The target is a tetratricopeptide repeat protein from Clostridiaceae. Its binding site combines helical surfaces, where hydrophobic side chains lie among charged ones, with an adjoining loop.

Target sequence: MRFEQDYIKRVIDSIGKMCVAIVTSKNAIESNIEDNNYDMKISEDDLLEIMVKKYVDQGNINEAENIIFEAIKIHKTKKSYEIALDFYKHINDYSDEKLKELNFSREEIVDGLNEIKNTFR

Starting minibinder, 89 residues in three helices: SDKAMVDMLDILFGDFANTLKKILPGESKEDIEKVAERMKEEARKAIEAEIAAMEKATGPLTRRQRALAYLRLFLLVRRLLKAIVRALQ

A model of the two together, with the target as the first chain:
């Protein structure tokens, strides 16, 4: 049994207790459900963008870079490309001193941009 | 507990609650909010427990490992909430 499968199962089991509560609620079941094609508005790329912004606001730009590349391995989209480019454009406005304080460099920005371009060709 | 994790769950469960209000128009908005809040609390506890279990098994996670673990767990929670929305339609 793989480690990732074990923790996913535990999270599902915990949320599943709440799913049972929703499904067994007489009010939720007895409601007049309209024939609508509503989906949640927050996409996986929107979630990525929000996480990147929060890590950047904390000064955790190496972690932001890491989750960008991990998310791109999961799915490559036009939005994930834009998120990656916007990230590097944003931190490129930092001074050399600020980048050094955050354990980053201009060279890593250039390398990161090149890797993004190669990944998305 | 990580402030970013709390904020992310607020965003995900806010979207979920708003979606439920649209697909369950006969339900009380206040009742939908209460269910979403309870589910958010359970998701927070499950995520914190999973991070702790990882650290017990492997030793302290680096900041990189921790960030990647949160990303994967948030994506899982989102996928489950989307599945619930689909099941209620």
């Amino acid at each position: 049994m793989r480690f990732e499968q074990d923790y996913i199962k535990r999270v599902i089991d915990s949320i599943g207790k709440m799913c049972v509560a929703i499904v067994t609620s007489k009010n939720a079941i007895e409601s007049n459900i309209e024939d609508n094609n509503y989906d949640m508005k927050i996409s996986e790329d929107d979630l990525l963008e929000i996480m990147v912004k929060k890590y950047v606001d904390q000064g955790n730009i190496n972690e932001a870079e890491n989750i960008i590349f991990e998310a791109i391995k999961i799915h490559k989209t036009k939005k994930s490309y834009e998120i990656a480019l916007d990230f590097y454009k944003h931190i490129n406005d930092y001074s050399d001193e600020k980048l050094k304080e955050l354990n980053f460099s201009r060279e890593e920005i250039v390398d990161g941009l090149n890797e993004i371009k190669n990944t998305f060709r | 507990s990580d402030k970013a994790m709390v904020d992310m769950l607020d965003i995900l469960f806010g979207d979920f609650a708003n979606t439920l209000k649209k697909i369950l128009p006969g339900e009380s908005k206040e009742d939908i909010e209460k269910v979403a809040e309870r589910m958010k609390e359970e998701a927070r506890k499950a995520i914190e427990a999973e991070i702790a279990a990882m650290e017990k098994a492997t030793g302290p996670l680096t900041r990189r490992q921790r960030a990647l673990a949160y990303l994967r767990l948030f994506l899982l929670v989102r996928r489950l909430l989307k599945a619930i929305v689909r099941a209620l339609q």

Each variant was made from the best design so far, called the current lead, and compared with it. All structures and outcomes here were computed, and none was measured in the laboratory.

## Variant 1: F74N

The predicted effect of F74N was a steep decline in affinity from the starting design. Phe74, on binder helix 3, had rested against target Met51. With asparagine the binder could not be placed reliably, which suggested that a small polar amide was a poor partner for that methionine.

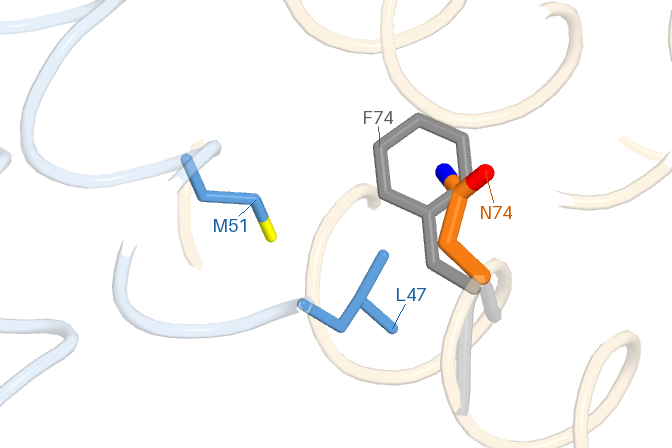
F74N overlaid on the earlier pose, with the old side chain gray, the new one orange, and target Leu47 and Met51 blue. In every panel, a dashed line is a polar contact in that particular model; a bond that most other predictions lack is treated as absent in the text.

## Variant 2: L71M

Carrying L71M, the design was expected to bind more weakly than the current lead. Leu71, on binder helix 3, had nestled among target Met51, Ile67, Glu70 and Ala71. Methionine left the pose uncertain; although hydrophobic, it may have been too flexible to fill this pocket firmly.

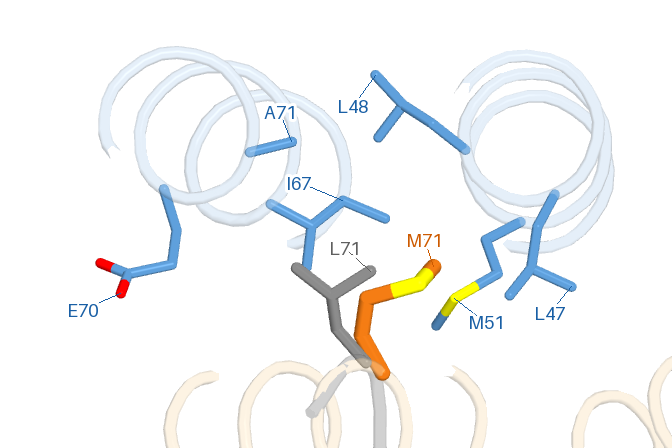
L71M overlaid on the earlier pose, among target Met51, Ile67, Glu70 and Ala71.

## Variant 3: M8A+E42A+K56R

Taking on M8A+E42A+K56R brought a large loss of modelled binding, with no dependable pose. Met8, on binder helix 1, had covered target Leu47, Ile50 and Met51, while the two helix 2 positions had no stable contacts. Removing that hydrophobic cover was the likeliest cause, though no swap was tested alone.

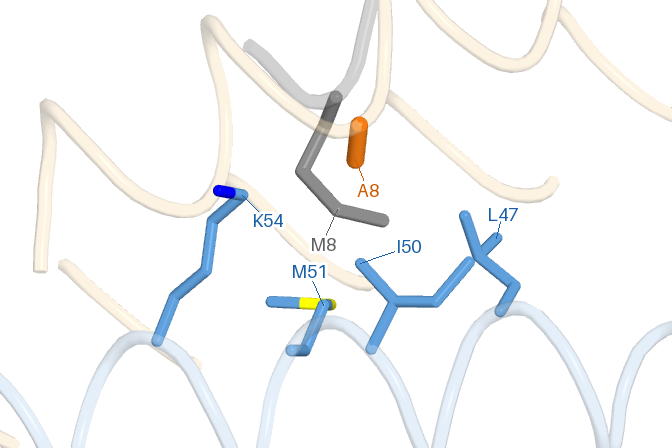
M8A overlaid on the earlier pose, near target Leu47, Ile50, Met51 and Lys54.

## Variant 4: D15N

For D15N, computed affinity fell far below the current lead's. Asp15, on binder helix 1, had lain along target Met40, Lys41 and Ile42, hydrogen bonding to the backbone of the latter two. Asparagine has nearly the same shape but gave no clear pose, so the charged carboxylate probably mattered.

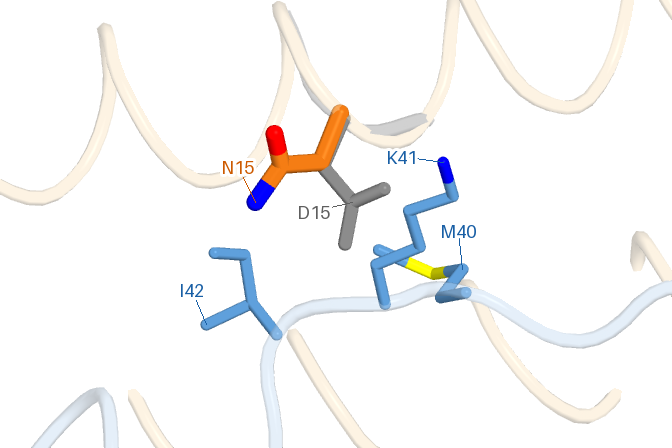
D15N overlaid on the earlier pose, beside target Met40, Lys41 and Ile42.

## Variant 5: P25N+A43L+E50R

With P25N+A43L+E50R, the design was predicted to be a much weaker binder. In the binder, neither loop residue Pro25 nor Ala43 and Glu50 of helix 2 had touched the target consistently. The variant's placement was uncertain, and the contacts did not explain the loss.

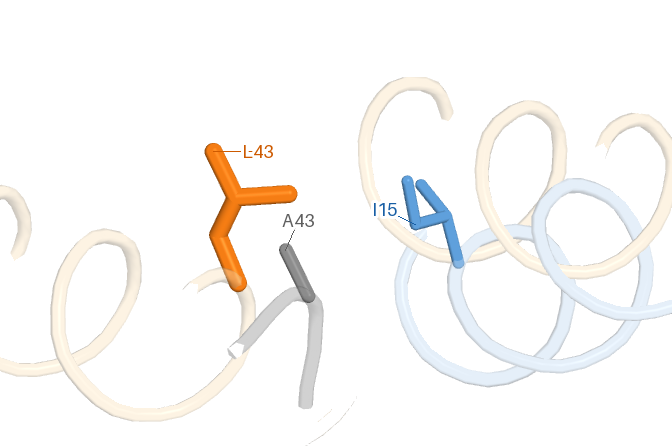
A43L overlaid on the earlier pose, near target Ile15.

## Variant 6: D15S

Adopting D15S led to a large predicted loss of binding and left the pose unresolved. Serine can form hydrogen bonds, but it is neutral and may have been too short to reach the backbone of target Lys41 and Ile42 as aspartate had.

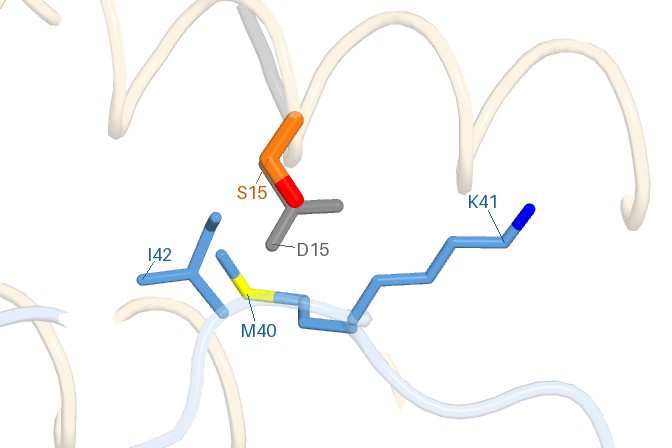
D15S overlaid on the earlier pose, beside target Met40, Lys41 and Ile42.

## Variant 7: D7M+L71R+L75R

Modelled affinity for D7M+L71R+L75R declined sharply, and no reliable pose emerged. Binder Asp7 had formed a salt bridge with target Lys54, binder Leu71 had occupied the pocket beside target Met51, and binder Leu75 had leaned on target Glu44. Losing the bridge or burying a charge could each have hurt, but the effects were not separated.

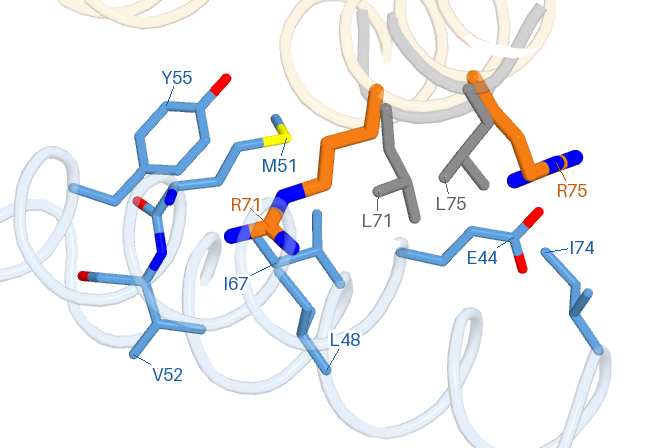
L71R+L75R overlaid on the earlier pose, with target Glu44, Met51, Ile67 and Ile74.

## Variant 8: D15E

Carrying D15E, the binder was expected to be far weaker than the current lead. Glutamate kept the charge, yet gave no trustworthy pose. Together with the asparagine and serine variants, this implied that the backbone of target Lys41 and Ile42 favored a carboxylate at just aspartate's reach.

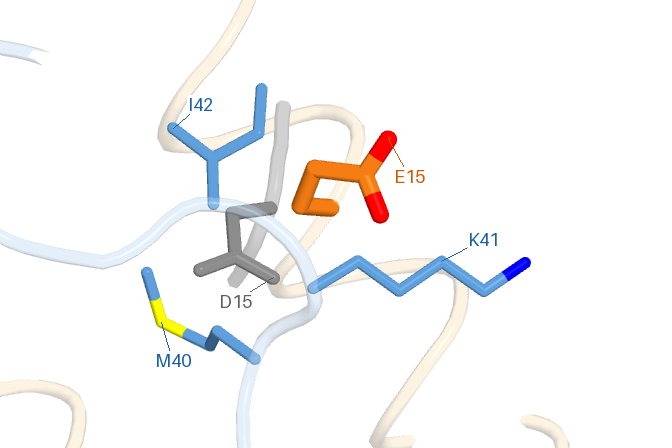
D15E beside target Met40, Lys41 and Ile42.

## Variant 9: T19Y

Introducing T19Y caused a large loss of computed binding. Thr19, on binder helix 1, had sat against target Asp39 and Met40. The variant could not be positioned with confidence, perhaps because the bulky ring crowded the target loop.

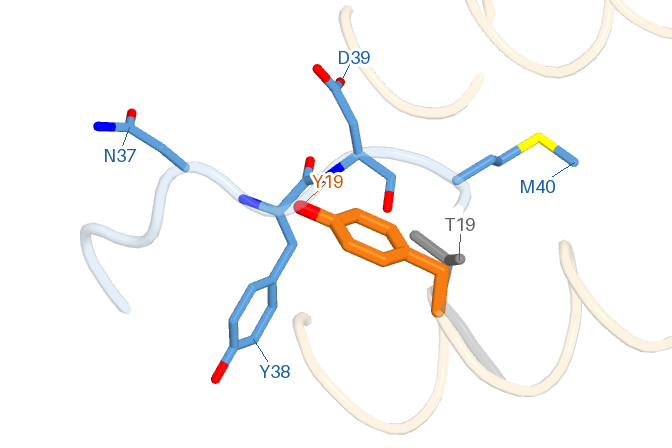
T19Y overlaid on the earlier pose, near target Asn37, Tyr38, Asp39 and Met40.

## Variant 10: A4V

The predicted effect of A4V was a large improvement in affinity. Ala4, early in binder helix 1, had only grazed target Gln58, whereas valine packed against target Tyr55. The pose shifted, bringing binder Met8 against target Lys54 and binder Lys82 against target Asp39. Valine's extra nonpolar surface plausibly suited the aromatic ring, and this variant became the current lead.

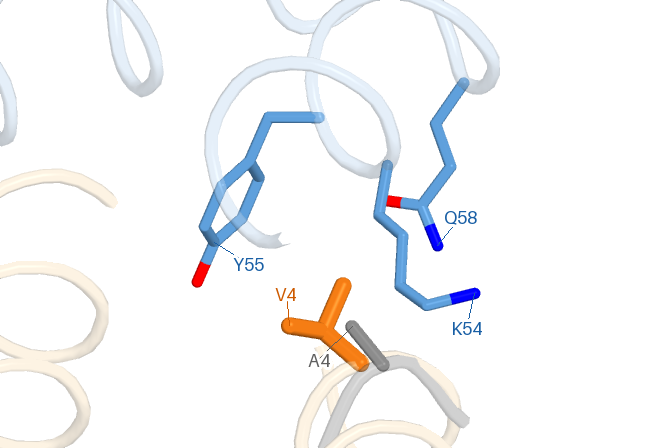
A4V near target Lys54, Tyr55 and Gln58.

## Variant 11: L71V

With L71V, the design was modelled as a much weaker binder than the current lead. Valine still touched target Met51 and Ile67 but no longer reached Glu70 or Ala71, apparently underfilling the pocket. Elsewhere, binder Arg64 gained a hydrogen bond to target Asn66, while binder Lys82 lost contact with target Asp39.

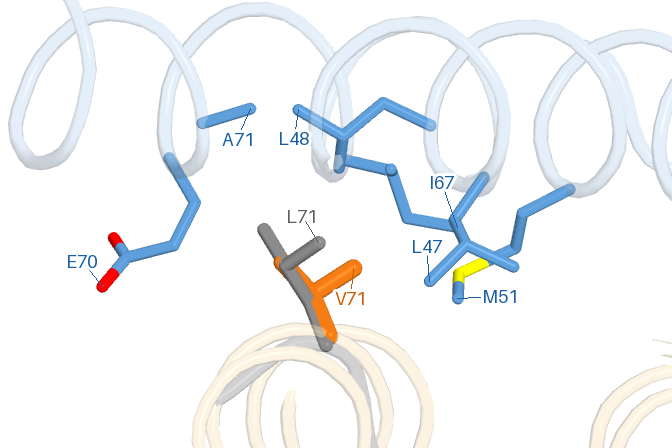
L71V among target Met51, Ile67, Glu70 and Ala71.

## Variant 12: L12K

Taking on L12K produced a steep drop in predicted binding. Leu12, on binder helix 1, had met target Leu47. Lysine left the pose in doubt, consistent with the cost of moving a charge out of water and against a hydrophobic surface.

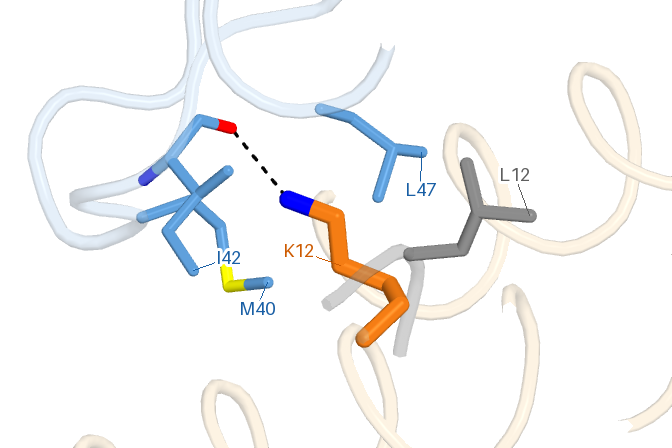
L12K near target Met40, Ile42 and Leu47.

## Variant 13: A43L

For A43L alone, computed affinity fell far below the current lead's. Binder Ala43 had no persistent target contact and leucine gave no dependable pose, so the contacts offered no explanation. Room around helix 2 may have been limited, which could also have contributed in variant 5.

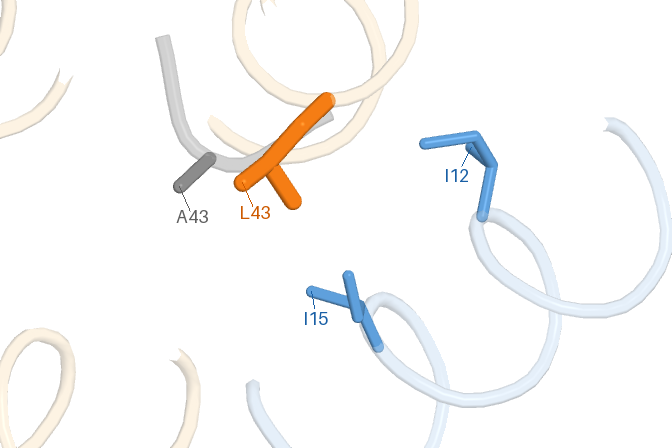
A43L near target Ile12 and Ile15.

## Variant 14: L71Y

Carrying L71Y, the design was expected to bind more strongly. Tyrosine kept leucine's contacts with target Met51, Ile67, Glu70 and Ala71, added Leu47 and Leu48, and hydrogen bonded to His75. Binder Leu75 also gained contact with target Ile74, while binder Leu68 parted from target Asn66. The pocket seemed to prefer a large, rigid ring with a polar tip over short or flexible side chains. L71Y joined A4V in the current lead.

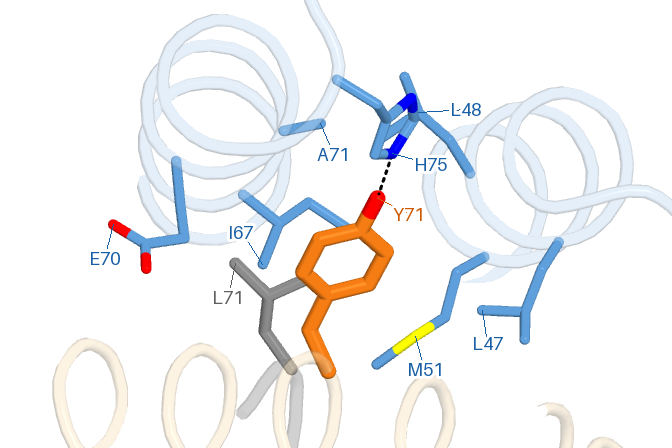
L71Y among target Leu47, Leu48, Met51, Ile67 and His75.

## Variant 15: M8W

Adopting M8W brought a large loss of modelled binding. Methionine had spanned target Leu47, Ile50, Met51 and Lys54. Tryptophan touched only Leu47, adding a hydrogen bond to its backbone, and binder Leu12 lost contact with that same residue. The broad ring probably could not follow this surface as methionine had.

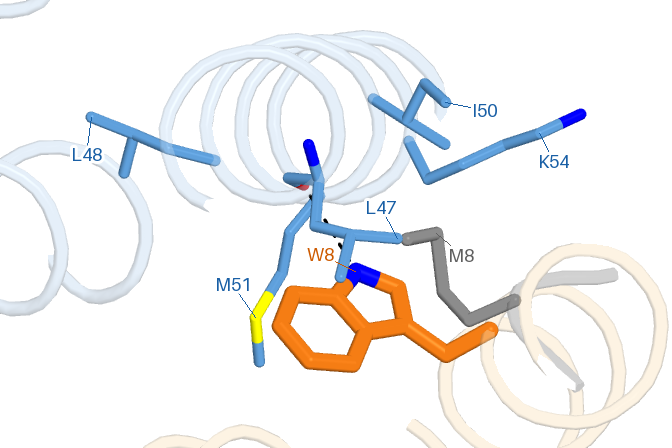
M8W near target Leu47, Ile50, Met51 and Lys54.

## Variant 16: L76Q

Predicted affinity improved with L76Q. Leu76, on binder helix 3, had only brushed target Ile22 and Ala28, and glutamine made no consistent contact here, although binder Leu68 regained target Asn66. The contacts did not clearly explain the gain; a polar side chain may have better suited a loosely packed position. The swap was carried forward.

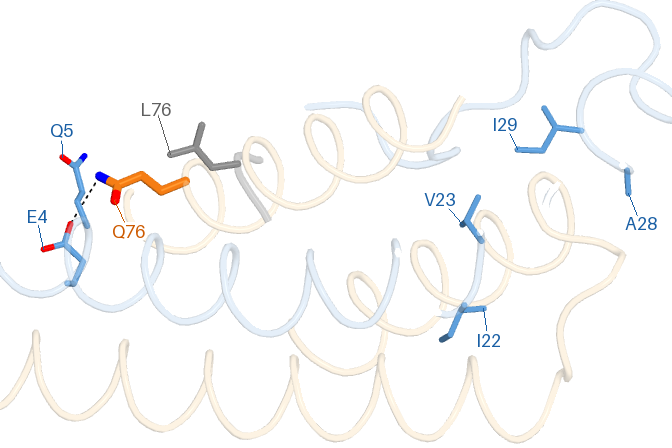
L76Q near target Ile22, Val23, Ala28 and Ile29.

## Variant 17: L68V+F74L+R78L

With L68V+F74L+R78L, all on helix 3, the binder was predicted to be stronger than the current lead. Binder Val68 retained target Asn66, Ile67 and Glu70, and binder Leu74 retained target Leu47 and Met51, staying hydrophobic where asparagine had not. Binder Arg78 had made a salt bridge to target Glu44 and a hydrogen bond to the Ile42 backbone. Leucine gave up both, along with target Ser43, but still touched Glu44 and Leu47 and reached Met40.

Packing along binder helix 1 also rearranged: Val4 added target Met51 and Lys54, while binder Met8, Ile11 and Leu12 shed contacts. Hydrophobic packing may have outweighed the lost polar bonds, though no single swap could be credited. All three were kept.

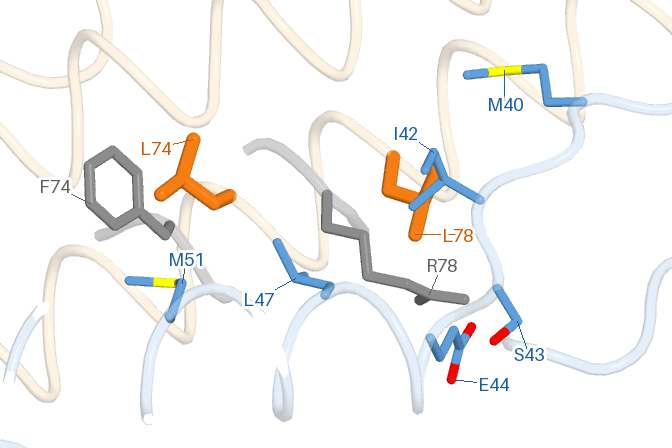
F74L+R78L with target Met40, Ile42, Glu44, Leu47 and Met51.

## What the predictions favored

The best design was variant 17, carrying A4V+L68V+L71Y+F74L+L76Q+R78L, and it was predicted to bind far better than the start.

Final sequence: SDKVMVDMLDILFGDFANTLKKILPGESKEDIEKVAERMKEEARKAIEAEIAAMEKATGPLTRRQRAVAYYRLLLQVLRLLKAIVRALQ

Its confidently modelled complex also showed binder helix 2 lying along target Ile8, Ile12, Ile15 and Cys19. In this model, binder Gln76 touched target Ile22 and hydrogen bonded to the backbone of target Ile29.

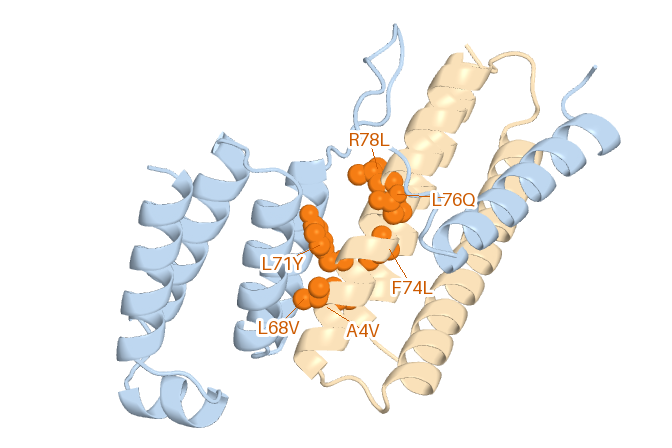
The whole final complex, with the target pale blue, the binder pale orange and the side chains changed from the start as orange spheres.

The predictions favored a binder that covered target Leu47, Met51 and Tyr55 and their neighbors with well-fitted hydrophobic side chains: Val4, Met8 and Leu12 from helix 1, and a nonpolar residue at position 74 from helix 3. Binder position 71 did best with tyrosine, which filled its pocket and reached target His75. The target loop favored aspartate at binder position 15, apparently for both its charge and its length. Glutamine was preferred to leucine at binder position 76, while Val68, Leu74 and Leu78 were supported only as a set.

The predictions argued against a polar amide at binder position 74, lysine at 12, short or flexible side chains at 71, and added bulk at 8, 19 or 43. Even close chemical relatives of Asp15 were strongly disfavored.